# Interface mutations in a nanobody designed against a bacterial PAS domain protein

The starting design is a 113-residue nanobody that sits against the strands of a PAS domain S-box-containing protein from Tsukamurella pulmonis.

Target sequence: MNNNSPTHATIFVDPKGFVQFWNDVAEQIFGHSVDEIIGRSMEIIIPPAYRERHWKAFDATMASTGDRIDTGSNALPGLHKDGSMLDLEVRLLRIPDSRNNSAGAFAVFSPVSATLPPLDSLYD

Starting design: QVQLQESGGGLVQAGGSLRLSCAASGNISSLILMGWYRQAPGKEREFVAAILTAGFAVYADSVKGRFTISRDNAKNTVYLQMNSLKPEDTAVYYCASLLSDYWGQGTQVTVSS

Structure prediction before any mutation:
Amino acid sequence: MNNNSPTHATIFVDPKGFVQFWNDVAEQIFGHSVDEIIGRSMEIIIPPAYRERHWKAFDATMASTGDRIDTGSNALPGLHKDGSMLDLEVRLLRIPDSRNNSAGAFAVFSPVSATLPPLDSLYD
Amino acid sequence: QVQLQESGGGLVQAGGSLRLSCAASGNISSLILMGWYRQAPGKEREFVAAILTAGFAVYADSVKGRFTISRDNAKNTVYLQMNSLKPEDTAVYYCASLLSDYWGQGTQVTVSS
């Protein structure tokens, strides 16, 4: 049994939100292949109604300081390649590069558990 | 719970190499994202490198091209190969499970000029 087998979609985005890593589970959940999404903005997996709030929160996270930021697990909507809405659990971790800079962020996604906090908590 | 134990630190001359190891045990779900940080005396702790279970890695600009992070998932062990070491690399190096905030006790690396 593999102690580190992932069951979650994992991505890495640069400080401007462009996708640098996209695993097989992310392809299964969102419908985008790695070849289609690497170098593209993560905006394409965010439903349009949530994009303004997303970027405000993301930019604030990228501008923060310290050795890491972990948002905890939150329920967030996602956008499948086919245009359908997804209900996802998301955990975001900012990765610092140098002082006052960020190398980007890891995001870990999974299907929503019924016990997760309300969807809007991360976007406040 | 996760326990992290670093090893492989020591004294080395500038230009030399060291390999650090981080043995992890406990809840495997918290080992998705592992990393190395370092802290020199009188300075803030700084990011060195991080690695996902799948092997995707990111590095601080100051170590790119010189340091390589890797992992052996079967052994729950993360490695940091440090080449072309500089006196500026002198620090206590910490292994961490970054999504679950577990840290090792650290291993001293000293690079003499």
């Amino acid at each position: 049994m593999n102690n580190n087998s992932p069951t979650h979609a994992t991505i890495f985005v640069d400080p401007k939100g462009f996708v640098q890593f996209w695993n097989d589970v992310a392809e299964q959940i969102f419908g985008h292949s790695v070849d289609e999404i690497i170098g593209r903005s993560m905006e394409i997996i965010i439903p349009p109604a949530y994009r303004e709030r997303h970027w405000k929160a993301f930019d604030a996270t990228m501008a923060s300081t310290g050795d890491r930021i972990d948002t905890g697990s939150n329920a967030l909507p996602g956008l499948h390649k086919d245009g359908s809405m997804l209900d996802l659990e998301v955990r975001l971790l900012r990765i610092p590069d140098s002082r006052n800079n960020s190398a980007g962020a890891f995001a870990v996604f999974s299907p929503v558990s019924a016990t997760l906090p309300p969807l809007d908590s991360l976007y406040d | 719970q996760v326990q992290l134990q670093e090893s492989g630190g020591g004294l080395v001359q500038a230009g030399g190499s060291l390999r650090l190891s981080c043995a992890a045990s406990g809840n495997i779900s918290s080992l998705i994202l592992m990393g190395w940080y370092r802290q020199a005396p009188g300075k803030e702790r700084e990011f060195v490198a991080a690695i996902l279970t799948a092997g995707f890695a990111v590095y601080a600009d100051s170590v790119k091209g010189r340091f390589t992070i890797s992992r052996d998932n079967a052994k729950n062990t993360v490695y940091l190969q440090m080449n072309s070491l500089k006196p500026e690399d002198t620090a206590v190096y910490y292994c961490a499970s970054l999504l679950s905030d577990y840290w090792g006790q650290g291993t001293q690396v000293t690079v003499s000029s």

All structures and binding effects described here are predictions, and none has been measured. Numbering is sequential along each chain rather than by an antibody scheme, and residues belong to the binder unless assigned to the target.

Leu33 in CDR1 and Leu52, Ala54, Phe56 and Val58 in CDR2 cover an aromatic patch formed by target Phe12, Phe21 and Phe106. In CDR3, Leu98 and Leu99 make backbone hydrogen bonds to the target. The framework also takes part: Phe47 rests on target Ile95 and Pro96, while Glu44 and Arg45 form salt bridges with target Arg99 and Asp67, respectively. Each step mutates the best design so far, called the reference, and is compared with it.

## 1. Thr53Val + Val58Leu

In CDR2, Thr53 touches target Asn4, and Val58 lies against target Phe12 and Phe106. The pair is expected to reduce affinity greatly, so the starting design remains the reference. No reliable pose emerges. Leucine may crowd the aromatic patch, although loss of the threonine hydroxyl could also matter.

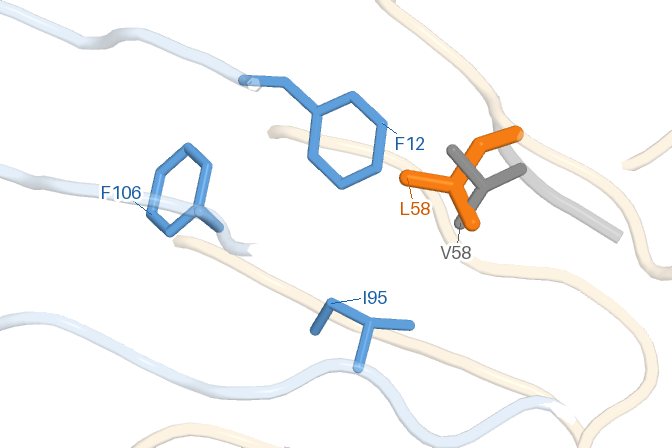
Val58Leu beside target Phe12, Ile95 and Phe106, with the old side chain gray, the new one orange and target residues blue. In every panel, a dashed line is a polar contact in that particular model; the description keeps to bonds found in a majority of the models.

## 2. Ile28Leu + Leu98Asp

Ile28 in CDR1 grazes target Asn4, and the Leu98 backbone hydrogen-bonds to target Arg68. The predicted effect is negative. The variant cannot be placed with confidence, so nothing shows that the new aspartate pairs with that arginine.

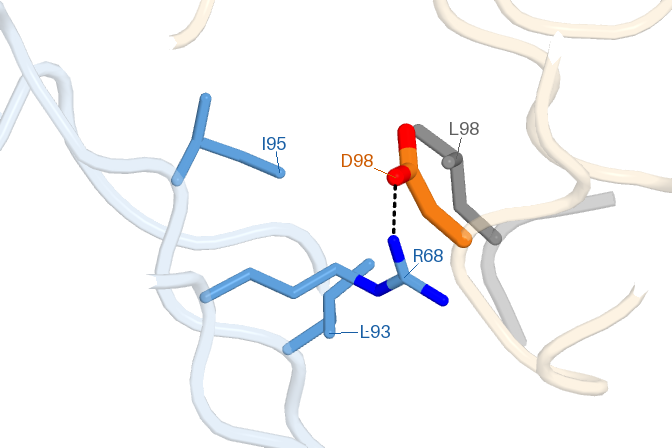
Leu98Asp with target Arg68, Leu93 and Ile95.

## 3. Leu52Gly + Leu98Lys

Leu52 contacts target Phe21 and Phe106, while Leu98 bonds to target Arg68. This variant is far inferior by the score, and its pose is uncertain. Glycine removes a nonpolar side chain and loosens the backbone, which could weaken packing, but the lysine may share the cost.

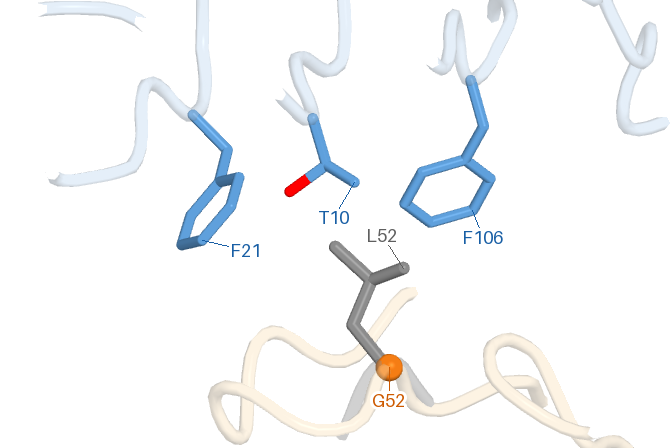
Leu52Gly laid onto the reference pose, with target Thr10, Phe21 and Phe106.

## 4. Leu31Thr + Leu33Phe

Within CDR1, Leu31 has no consistent partner, whereas Leu33 meets target Phe106. Together the mutations are expected to reduce affinity. With no dependable structure, one can only suggest that a rigid ring fits poorly in the space leucine occupies.

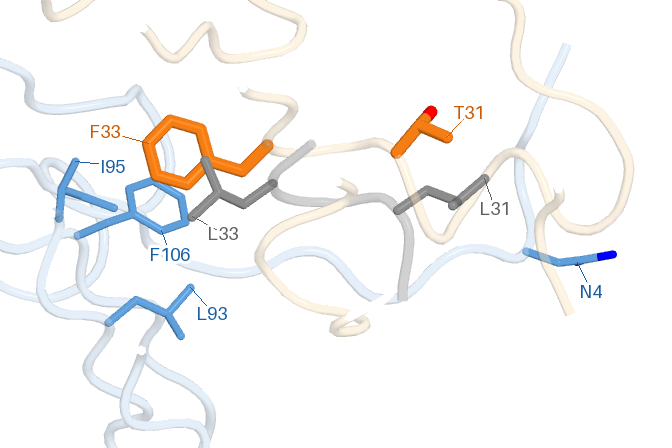
Leu31Thr + Leu33Phe with target Asn4, Leu93, Ile95 and Phe106.

## 5. Ile28Phe + Leu33Glu

Ile28 lies at the fringe near target Asn4, and Leu33 sits on target Phe106. The predicted effect is strongly negative, with no well-defined pose. Burying a carboxylate on a nonpolar surface is costly and offers a plausible reason, although the glutamate is not tested alone.

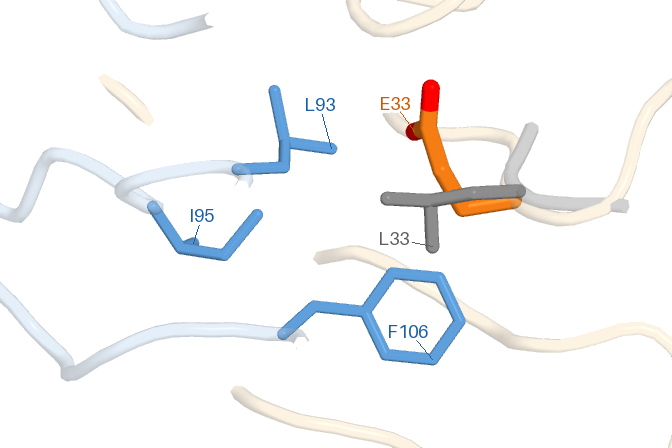
Leu33Glu with target Leu93, Ile95 and Phe106.

## 6. Phe56Leu + Leu98Trp

Phe56 spans target Phe12, Gln20, Phe21 and Phe106, and Leu98 bonds through its backbone to target Arg68. A large reduction in affinity is predicted. The new contacts are unresolved, so the bulk of tryptophan in CDR3 is only one possible cause.

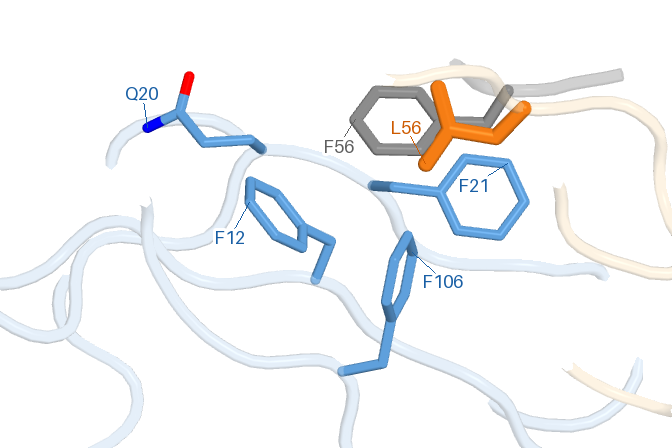
Phe56Leu with target Phe12, Gln20, Phe21 and Phe106.

## 7. Leu52Phe + Phe56Tyr

Leu52 and Phe56 share target Phe21 and Phe106 as partners. By the score, the variant is inferior. The pose shifts: Phe52 adds target Thr10, Tyr56 loses target Phe106, and Asp61 loses its backbone hydrogen bond to target Asp97. The larger side chains may displace the binder, gaining one contact at the expense of others.

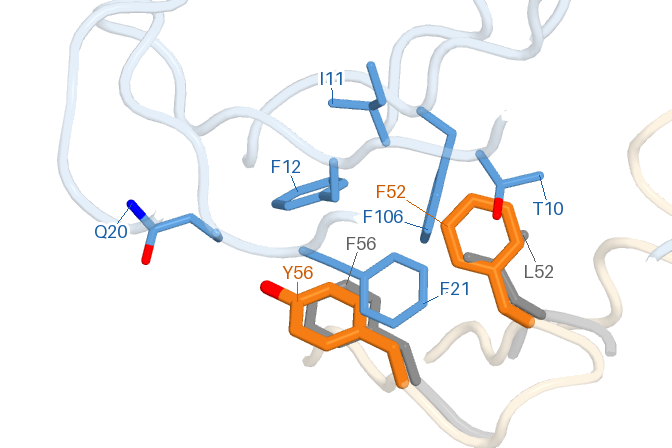
Leu52Phe + Phe56Tyr with target Thr10, Phe12, Gln20, Phe21 and Phe106.

## 8. Leu52Tyr + Leu98Arg

Leu52 rests on target Phe21 and Phe106, and Leu98 adjoins target Arg68. These mutations are expected to reduce affinity sharply, and no trustworthy pose results. Crowding by tyrosine and repulsion between the two arginines are both possible.

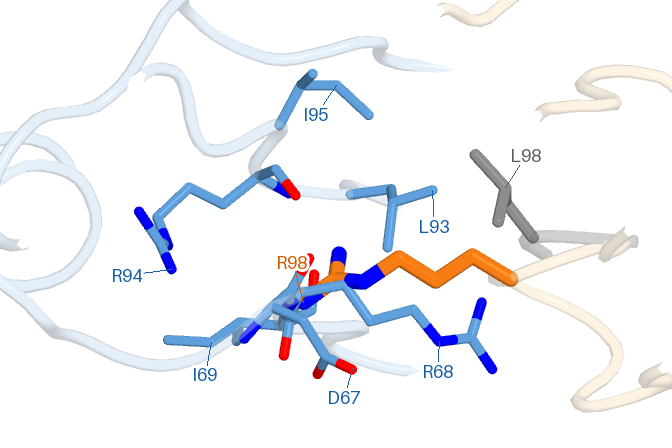
Leu98Arg laid onto the reference pose, with target Asp67, Arg68, Ile69, Leu93, Arg94 and Ile95.

## 9. Leu33Ala + Leu52Phe

Both leucines touch target Phe106, and Leu52 also reaches target Phe21. The predicted effect is negative. In a shifted pose, Ala33 only brushes target Leu93, and Phe52 lies on target Ile95 and Phe106. Tyr37 gains target Pro96, but Phe56 loses target Phe106. Extra bulk at position 52 apparently cannot replace that removed at 33.

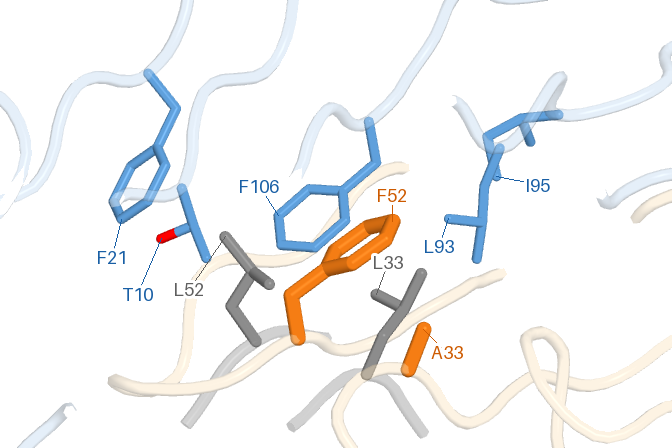
Leu33Ala + Leu52Phe with target Thr10, Phe21, Leu93, Ile95 and Phe106.

## 10. Leu33Phe + Leu98Ile

The reference is still the starting design, with Leu33 on target Phe106 and Leu98 bonded to target Arg68. The variant is much inferior by the score and has no reliable placement. Both mutations preserve hydrophobicity, which suggests that shape matters at one or both positions.

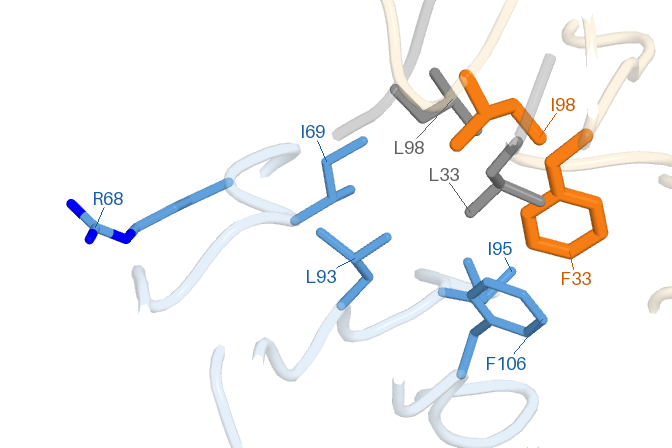
Leu33Phe + Leu98Ile with target Arg68, Ile69, Leu93, Ile95 and Phe106.

## 11. Phe56Ile + Tyr59Leu

Phe56 covers the target's aromatic patch and Gln20, while Tyr59, also in CDR2, skims target Asp97. The pair is expected to enhance affinity, and this variant becomes the reference. The binder adopts a different pose, with Ile56 against target Thr10, Phe21 and Phe106 and Leu59 lacking a stable partner. The gain may come from this reseating, and neither mutation can be credited alone.

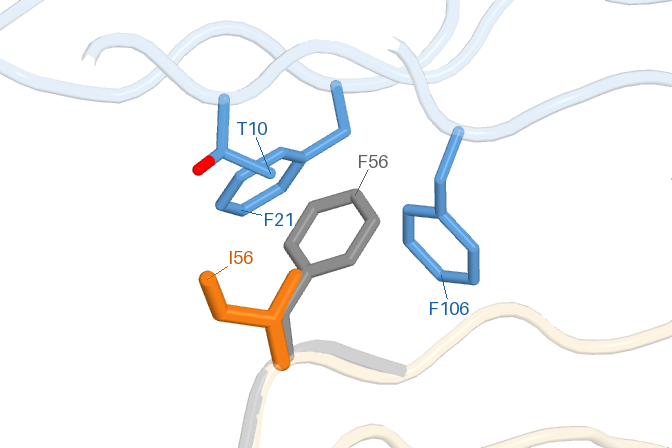
Phe56Ile with target Thr10, Phe21 and Phe106, the old binder laid onto the new pose.

## 12. Ile56Met + Asp101His

Ile56 touches target Thr10, Phe21 and Phe106, and Asp101 in CDR3 lies against the like-charged target Asp67. Predicted affinity is essentially unchanged, so the reference stands. His101 hydrogen-bonds to the backbone of target Asp67 and reaches target Ile69, while Met56 loses target Phe106. Relief of repulsion may be offset by lost packing.

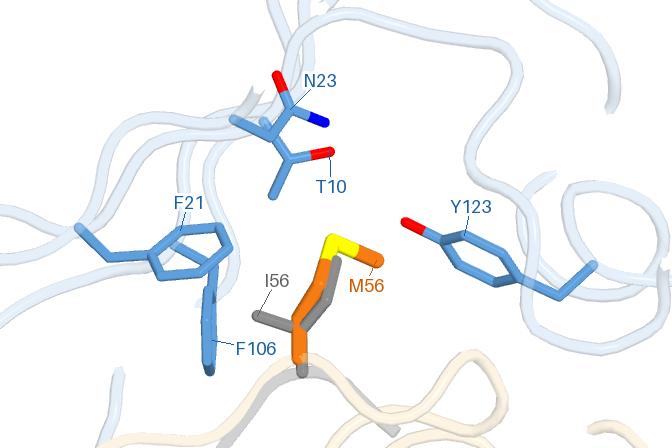
Ile56Met with target Thr10, Phe21, Asn23, Phe106 and Tyr123.

## 13. Thr53Leu + Leu99Met

In the current pose, Thr53 meets target Tyr123 and Leu99 meets target Ile69. The variant is superior by the score, and both mutations are carried forward. Leu53 makes only glancing contact with target Leu122, whereas Met99 extends across target Ile69, Asp70, Leu93 and Tyr123. The longer, flexible methionine probably follows this surface better, although its contribution is not isolated.

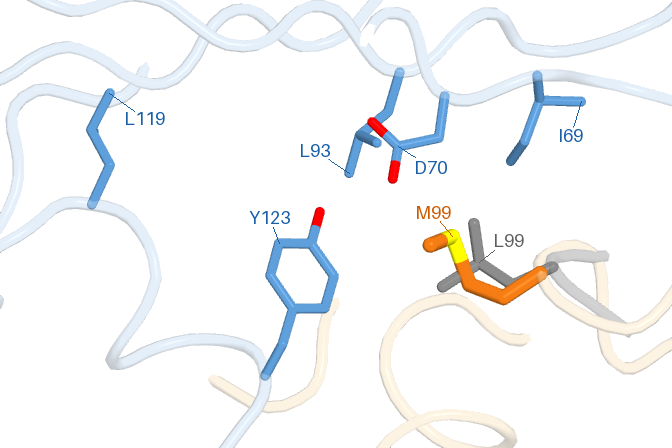
Leu99Met with target Ile69, Asp70, Leu93, Leu119 and Tyr123.

## 14. Ile56Tyr + Met99Leu

Ile56 lies on target Thr10, Phe21 and Phe106, and Met99 on target Ile69, Asp70, Leu93 and Tyr123. The predicted effect is strongly negative, and neither mutation is kept. In a different pose, Tyr56 contacts all three phenylalanines of the target's patch. Leu99 touches target Arg91, Leu93 and Val108, with backbone hydrogen bonds to target Arg91 and Tyr123. These contacts do not explain the loss, which may reflect leaving the previous pose.

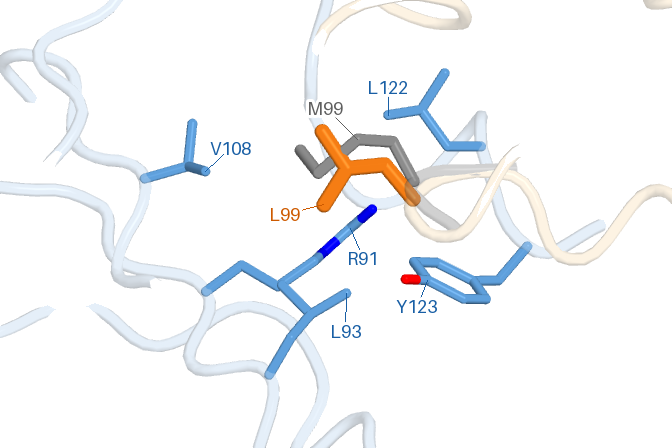
Met99Leu with target Arg91, Leu93, Val108, Leu122 and Tyr123, the old binder laid onto the new pose.

## 15. Ile56Asp + Asp101Asn

Ile56 contacts target Thr10, Phe21 and Phe106, and Asp101 sits beside target Asp67. The combination is expected to enhance affinity and gives a new reference. Asn101 hydrogen-bonds to target Asp67, while Asp56 keeps target Thr10 and Phe21 but gives up Phe106. Exchanging charge repulsion for a hydrogen bond is the likely benefit, though the mutations are not separated. Position 56 may be exposed enough in this pose to tolerate a charge.

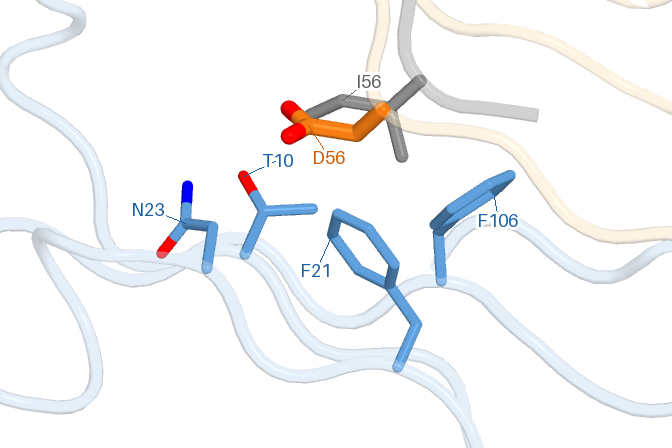
Ile56Asp with target Thr10, Phe21, Asn23 and Phe106.

## 16. Leu52Arg + Ala54Tyr

Leu52 rests on target Phe106, and Ala54 now has no persistent contact. By the score, the variant is far inferior, and the reference is retained. No pose is well supported. A long, charged arginine may be ill suited to the nonpolar site, and tyrosine may add crowding.

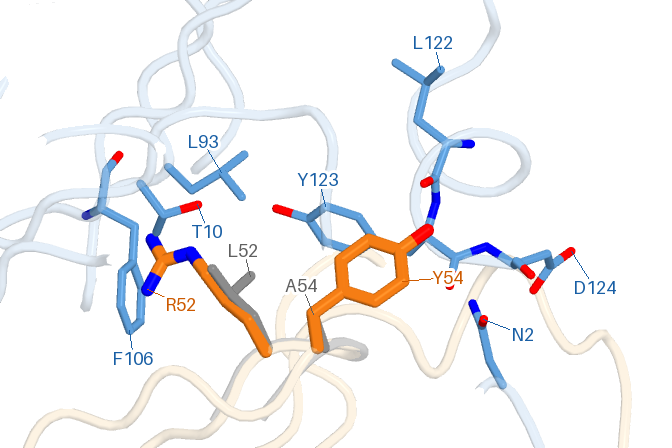
Leu52Arg + Ala54Tyr laid onto the reference pose, with target residues including Thr10, Leu93, Phe106 and Tyr123.

## The final design and the target's preferences

The best design is that of step 15, which is expected to enhance affinity greatly relative to the start. It carries Thr53Leu + Phe56Asp + Tyr59Leu + Leu99Met + Asp101Asn, and its interface is predicted with confidence.

Final design: QVQLQESGGGLVQAGGSLRLSCAASGNISSLILMGWYRQAPGKEREFVAAILLAGDAVLADSVKGRFTISRDNAKNTVYLQMNSLKPEDTAVYYCASLMSNYWGQGTQVTVSS

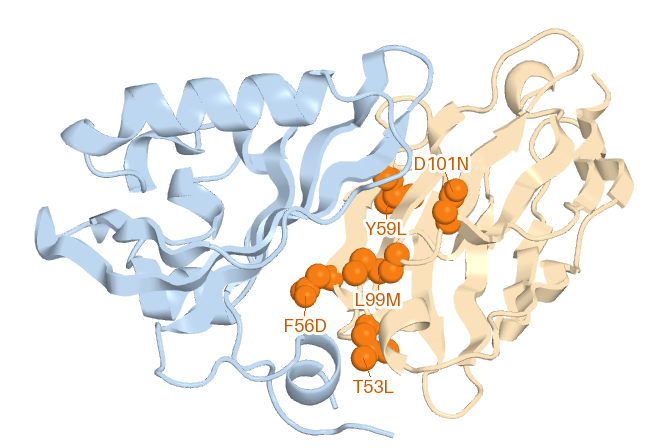
The final complex, with the target pale blue, the binder pale orange and side chains that differ from the start as orange spheres.

The predictions favor medium-sized aliphatic side chains over the target's hydrophobic strands: Leu33 on target Leu93, Ile95 and Phe106, Leu52 on target Phe106, and Val58 on target Phe12 and Phe106. Around this core, Ile32 and Leu53 meet target Tyr123 in the final model, and the flexible Met99 covers target Ile69, Asp70 and Leu93. A neutral hydrogen-bond donor appears to suit position 101, opposite target Asp67. Position 56, beside target Thr10 and Phe21, needs no ring and accepts isoleucine or aspartate.

The favored pose also uses the framework. Tyr37, Arg45 and Phe47 hydrogen-bond to target Pro96, Ser98 and Asp97, respectively, with Phe47 also resting on target Ile95 and Ala103. Glu46 forms a salt bridge with target Arg99, and Lys64 hydrogen-bonds to target Gln20.

The predictions disfavor aromatic, charged or very small residues at positions 33 and 52, tyrosine at 56, and every replacement tried for Leu98, although position 33 and Leu98 are varied only in the starting design. Because all mutations are made in pairs, these preferences are inferences from recurring patterns rather than isolated effects.